User: How does a nanobody grip a surface where arginines and glutamate lie among hydrophobic side chains? The target is a cupin domain-containing protein from a Chloroflexota bacterium.

Target: MTDQATKRMMTSREDRIASMESMSDRQSSTPQAAERVIHNPVSGERIVIRTTAAQTDGRLLVFDLSLPPGGHVPARHAHPSQEERFTVIEGHMRFRFAGKTCAVNPGESVVVPKGQPHWFGNPGPEPSLARVEVRPALRTQEFFEANETIAQAGHFLGTRLPRLSDLAAVLLEYEREVSVPIVPAAVIRRLLAPLAWFGRRRLRAR

Starting nanobody: QVQLVESGGGLVQPGRSLRLSCAASGYISSNLLMAWYRQAPGKQRELVASIYSADDTDYADSVKGRFTISRDNGKNTVYLQMNSLKPEDTAVYYCNVVAYDYWGQGTQVTVSS

Co-folded model of the target and the binder:
């Protein structure tokens, strides 16, 4: 049991899950900062930052991404200057990009090259957990936090959706981190600039 | 269970070299990002170097040109060759499997006359 499973531990789904569970309880040799949890209320995504941009001088951002059953990103999107690597730890995920659909099971990884439009979700029936590595980090954490903030502002006004002006501001502010093919930054800049300007003022006031 | 064991640290004079090794007790897929971090007293832990493959490495600006990260094909070992060591390189150096947050105990590197 122990010796013959040693090599398989790093490639086996079960061994990887057990190692990740043990690792989450294990005290590292250097204590981590208090856990920061970011919620995307549109998708149900929960994001826990594991390695901040500051810790890597902007070279790497690492976070855990949880999706409830049926949860998925709100839209197909791309990261113009960043590579993403997803390693599934629990459950499974389905990715769609480059004309392909693939299932990613615990212990498996998928690489999304920079500039590649992609979509992912959790088809269920159990929750999914993935560790995501983003290189370079840019302001990706701040983008997640801004999305959380504008969703909360919309909820305060009686809706789950952010104001259009806030959304335009976020998409323009973080155009280096995220591009949504249906709503490209050039269109926002040309046709929605006054709206984005108002949203930027509200975003900065917070 | 996978353990990471760093070795090769020590006390050296400025300008000298050390080679750190990180051996894993089990197989680590070539798809996984391996990293070296360091932490000096009173400072936050910082990324030193990372590697997916020989053609996909990255380095902190403070160590570029002096440090080289490499991994042995199929031997579950990652190396950090540290040349032209400076006193500011003094730190505990940690090996890390990023996707699973595996960390070793660290190895002390002290650069002093």
């Amino acid at each position: 049991m122990t010796d013959q499973a040693t090599k398989r531990m790093m490639t086996s789904r079960e061994d990887r899950i057990a190692s990740m569970e043990s690792m989450s309880d294990r005290q590292s040799s250097t204590p981590q900062a208090a856990e920061r949890v970011i919620h995307n209320p549109v998708s149900g995504e929960r994001i826990v930052i594991r390695t901040t941009a500051a810790q890597t001088d902007g070279r790497l951002l690492v976070f855990d991404l949880s999706l409830p059953p049926g949860g998925h990103v709100p839209a197909r999107h791309a990261h113009p200057s960043q590579e993403e690597r997803f390693t599934v730890i629990e459950g499974h995920m389905r990715f769609r990009f480059a004309g392909k659909t693939c299932a990613v099971n615990p212990g498996e990884s998928v690489v999304v090259p920079k500039g590649q439009p992609h979509w992912f979700g959790n088809p269920g029936p159990e929750p999914s957990l993935a560790r995501v590595e983003v290189r370079p980090a840019l302001r990706t954490q701040e983008f997640f936090e801004a999305n959380e903030t504008i969703a909360q502002a919309g909820h305060f006004l009686g809706t789950r959706l952010p104001r259009l002006s806030d959304l335009a501001a976020v998409l323009l502010e973080y155009e280096r981190e995220v591009s949504v093919p249906i709503v490209p930054a050039a269109v926002i800049r040309r046709l929605l600039a006054p709206l984005a300007w108002f949203g930027r003022r509200r975003l900065r006031a917070r | 269970q996978v353990q990471l064991v760093e070795s090769g640290g020590g006390l050296v004079q400025p300008g000298r070299s050390l080679r750190l090794s990180c051996a894993a007790s089990g197989y680590i897929s070539s798809n996984l990002l391996m990293a070296w971090y360091r932490q000096a007293p009173g400072k936050q832990r910082e990324l030193v170097a990372s590697i997916y493959s020989a053609d996909d490495t990255d380095y902190a600006d403070s160590v570029k040109g002096r440090f080289t990260i490499s991994r042995d094909n199929g031997k579950n070992t990652v190396y950090l060759q540290m040349n032209s060591l400076k006193p500011e390189d003094t730190a505990v150096y940690y090996c890390n499997v990023v996707a699973y947050d595996y960390w070793g105990q660290g190895t002390q590197v002290t650069v002093s006359s």

Advisor: It has to cover nonpolar patches while accommodating charges that are costly to bury. Every verdict on binding here is computed from structures that are themselves predicted, with nothing measured. Numbering is sequential along each chain, not by an antibody scheme.

User: I can only afford edits that improve predicted binding. Does S50Y qualify?

Advisor: It qualifies; predicted binding rises sharply. In CDR2, serine has no stable target contact, whereas tyrosine hydrogen-bonds to target R135 and the pose shifts. The longer side chain probably bridges a gap. This design becomes the current lead.

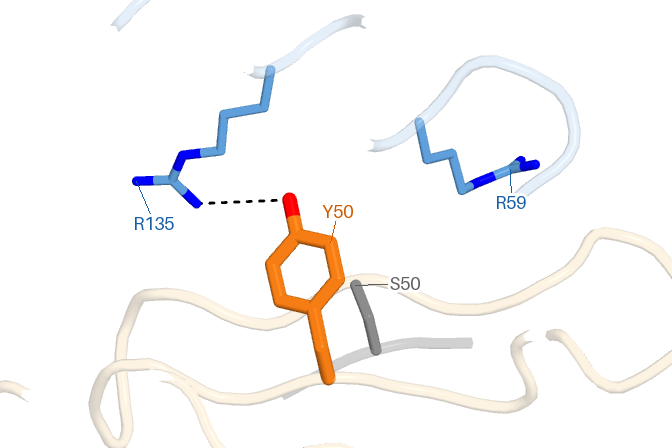
S50Y is shown with the old side chain gray, the new one orange, and target R59 and R135 blue. Here and below, any dashes link polar atoms that lie close in one sampled model; the description keeps to bonds found in a majority of the models.

User: Tighter or looser after L33E?

Advisor: Much looser, by prediction. This CDR1 leucine rests against target L60 and E133; glutamate leaves no reliable pose. An acid probably suits neither a hydrophobic neighbour nor another acid. The current lead stands.

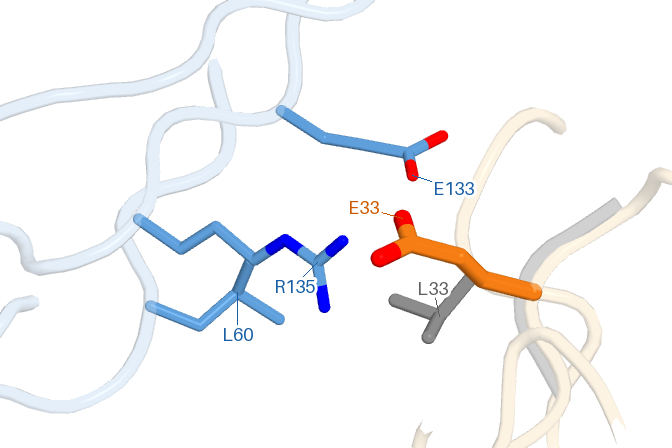
L33E is overlaid on the earlier pose beside target L60, E133 and R135.

User: Will the target be bound less tightly after L33A?

Advisor: No, far more tightly in the model. Alanine gives up leucine's packing and only grazes target R85 and E133, but the pose shifts and binder Y50 now lies against target R135. A smaller residue may let its neighbours settle closer. The current lead becomes S50Y+L33A.

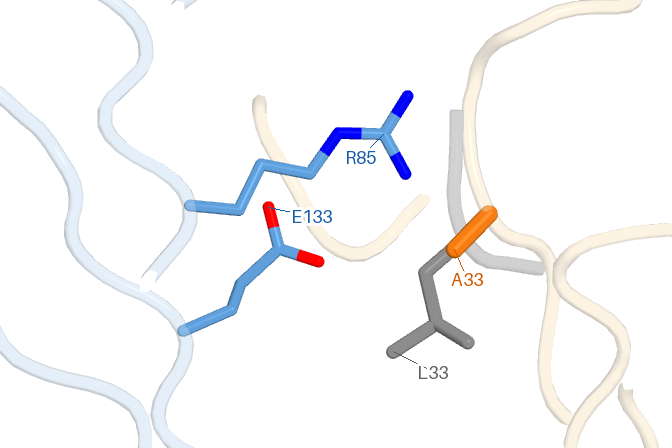
L33A appears near target R85 and E133, with the old binder overlaid on the new pose.

User: Does Y27F earn a place in my budget?

Advisor: It doesn't; predicted binding is about flat. The pose moves, but neither ring at this CDR1 position holds a target contact, so the hydroxyl seems dispensable. The current lead keeps Y27.

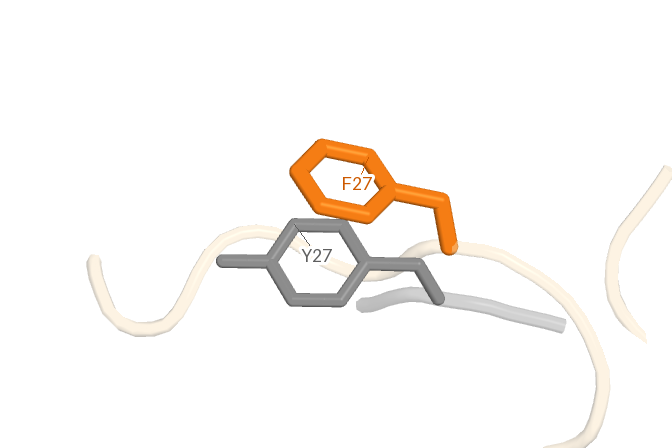
Y27F is shown in the new pose, with no target residue close enough to draw.

User: Does N31R tighten or loosen binding?

Advisor: It loosens predicted binding greatly and is dropped. Either CDR1 residue hydrogen-bonds to target R85 through the backbone. The pose shifts, and binder V98 even gains a backbone hydrogen bond to target R131. These contacts don't explain the loss, though positive charge near target arginines may be unfavorable.

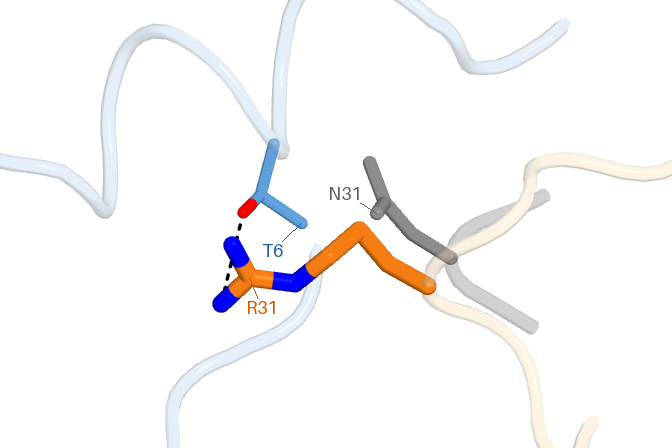
N31R is shown in the new pose with target T6.

User: Is the grip weaker after A99Q?

Advisor: Yes, it is predicted to be far weaker. This CDR3 alanine sits against target T87 and makes a backbone hydrogen bond to target R131. Glutamine yields no dependable pose, perhaps because it crowds that close approach. A99 stays.

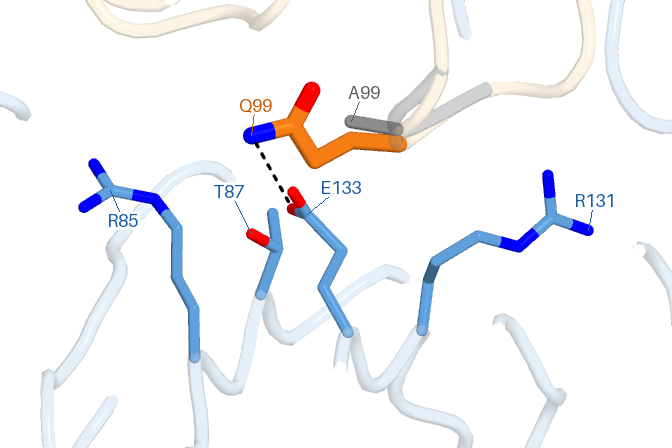
A99Q is shown among target R85, T87, R131 and E133.

User: Is V98H worth paying for?

Advisor: No; computed binding falls steeply. In CDR3, valine presses against target E133, while the histidine design cannot be placed with confidence. Histidine can pair with an acid, but its larger, polar ring may not fit here. V98 stays.

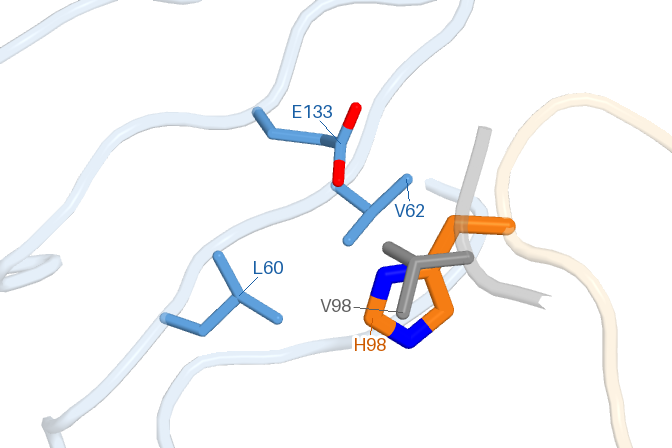
V98H appears beside target L60, V62 and E133.

User: Tighter or looser with Y100R?

Advisor: Far looser in the prediction. This CDR3 tyrosine covers target T87 and I89, with a backbone hydrogen bond to target R131. Arginine gives no convincing pose, plausibly because it trades aromatic packing for a positive charge near that arginine. Y100 stays.

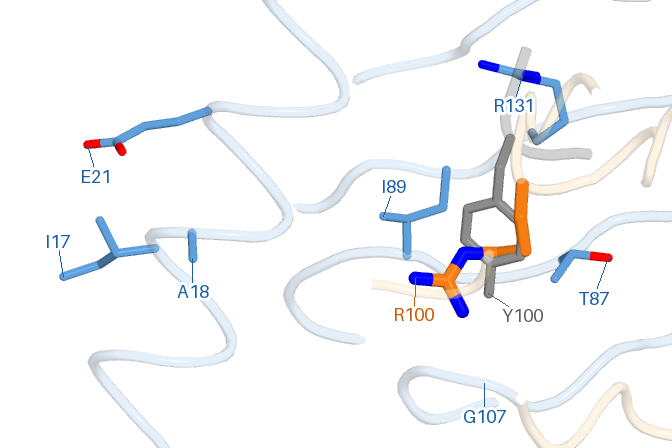
Y100R is shown with target residues including T87, I89 and R131.

User: Will Y50F weaken the hold?

Advisor: Yes, the modelled hold is much weaker, so Y50 stays. Both rings lie against target L60 and R135, leaving the loss unexplained by contacts. The hydroxyl appears to matter, perhaps suiting the polar surroundings, although it shows no hydrogen bond to the target in the current lead.

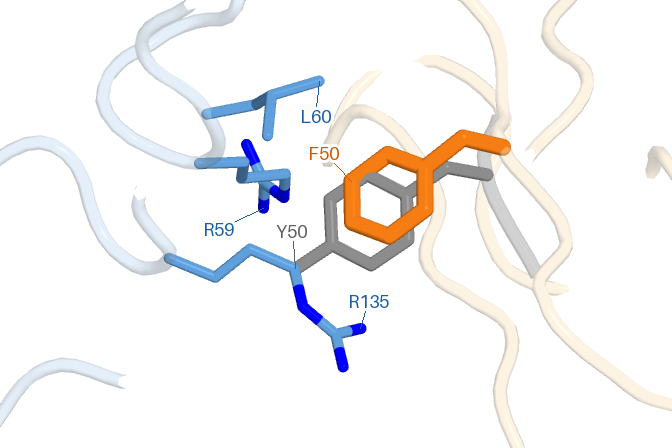
Y50F appears with target R59, L60 and R135.

User: Does Y52Q qualify as an improvement?

Advisor: It doesn't; expected binding drops sharply. This CDR2 tyrosine lies against target R85, E133 and R135 and hydrogen-bonds to that glutamate; glutamine merely brushes R85. In the shifted pose, binder Y50 gains a hydrogen bond to target E133, but binder D56 nears the like-charged target E83, and binder L47 loses target R59. Glutamine probably cannot replace the ring's broad surface. Y52 stays.

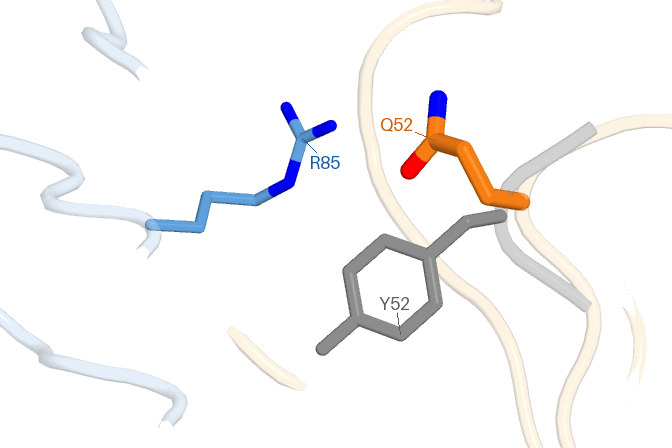
Y52Q is shown in the new pose beside target R85.

User: Stronger or weaker after L32A?

Advisor: Neither, really, as predicted. The pose shifts, but both residues at this CDR1 position only skim target R85, suggesting that leucine's bulk adds little. The current lead is unchanged.

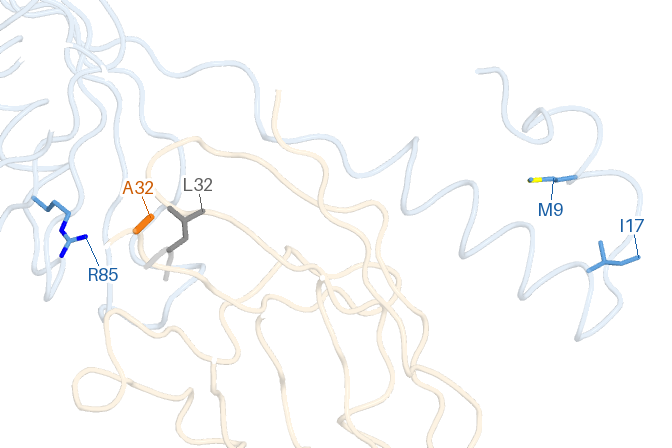
L32A appears with target M9, I17 and R85.

User: Is the target held less tightly after Y50S?

Advisor: Yes, far less tightly in the model. Restoring serine removes the ring that meets target L60 and R135, and no reliable pose remains. The benefit of L33A therefore seems to depend on Y50, which stays.

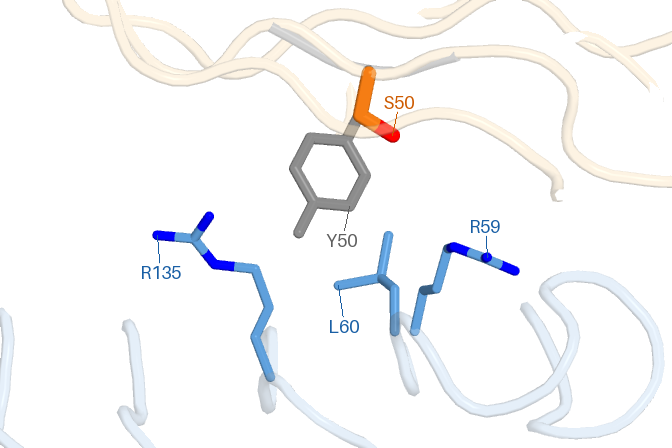
Y50S is overlaid on the earlier pose near target R59, L60 and R135.

User: Should I spend on Y27L?

Advisor: No; predicted binding goes down a long way. The pose shifts, yet neither residue steadily touches the target, so contacts offer no explanation. Since phenylalanine is tolerated, an aromatic ring may support the shape of CDR1. Y27 stays.

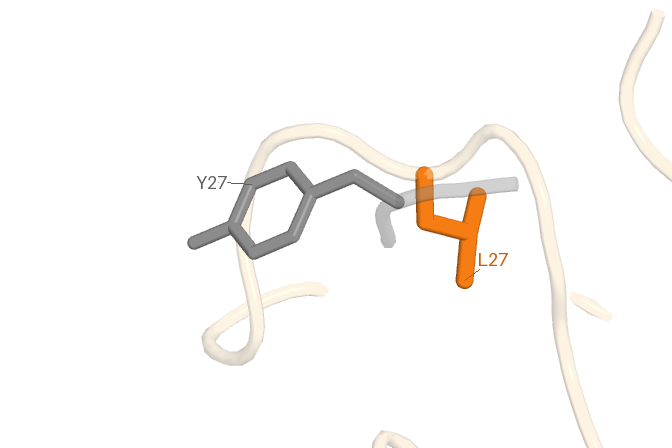
Y27L is shown in the new pose, with no target residue near enough to include.

User: Tighter or looser after L32M?

Advisor: About the same, by prediction. Methionine, like leucine, hardly reaches target R85. The pose shifts and binder Y37 meets target T56, without evident benefit. The current lead keeps L32.

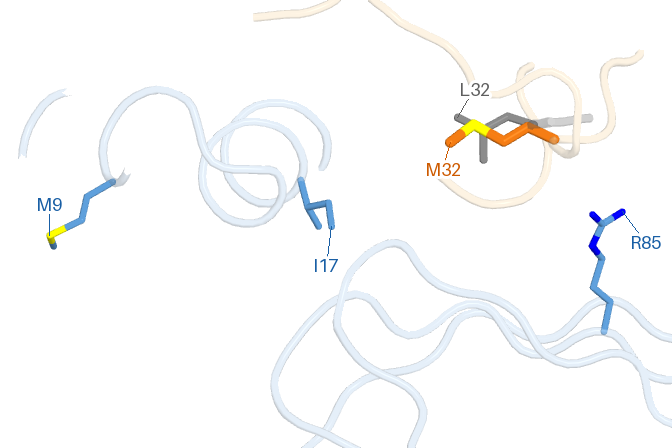
L32M appears with target M9, I17 and R85.

User: Will binding be weaker after Y52E?

Advisor: Yes, it is predicted to be much weaker. Tyrosine's packing and hydrogen bond give way to an uncertain pose. Glutamate could in principle pair with target R85 or R135, but losing the ring and approaching target E83 and E133 probably cost more. Y52 stays.

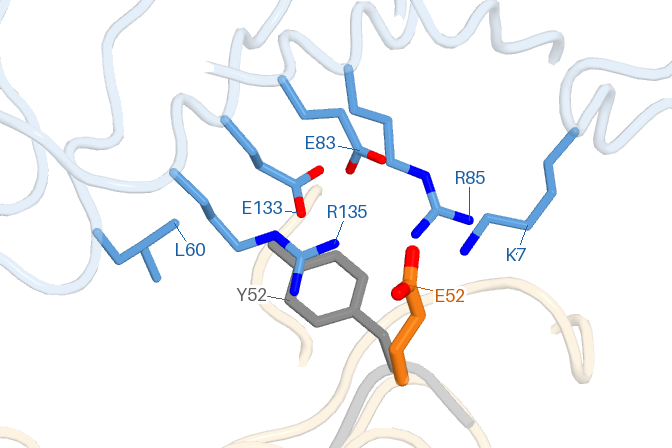
Y52E is overlaid on the earlier pose, with target residues including E83, R85, E133 and R135.

User: Which design is best overall?

Advisor: S50Y+L33A, with a confidently modelled interface and far better predicted binding than the start.

Final nanobody: QVQLVESGGGLVQPGRSLRLSCAASGYISSNLAMAWYRQAPGKQRELVAYIYSADDTDYADSVKGRFTISRDNGKNTVYLQMNSLKPEDTAVYYCNVVAYDYWGQGTQVTVSS

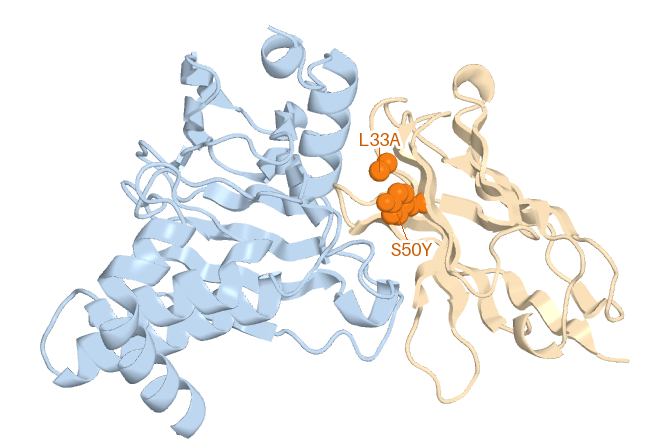
The whole complex shows the target pale blue, the binder pale orange, and the S50Y+L33A side chains as orange spheres.

User: What does this target want from a binder?

Advisor: The predictions favor tyrosines across its mixed charged and hydrophobic surface: binder Y50, hydroxyl included, on target L60 and R135; binder Y52 on target R85, E133 and R135; and binder Y100 on target T87 and I89. Alongside these they favor compact binder residues, namely A33, V98 and A99.

The modelled interface also uses salt bridges from binder D56 to target R135 and from binder D58 and D61 to target R59, plus a backbone hydrogen bond between binder L47 and target Q55, though no edit tests these.

Binder position 32 tolerates alanine or methionine, while position 27 appears to need an aromatic ring. The predictions disfavor new charges at binder positions 31, 33, 52 and 100, larger polar residues at 98 and 99, and replacing any of those three tyrosines.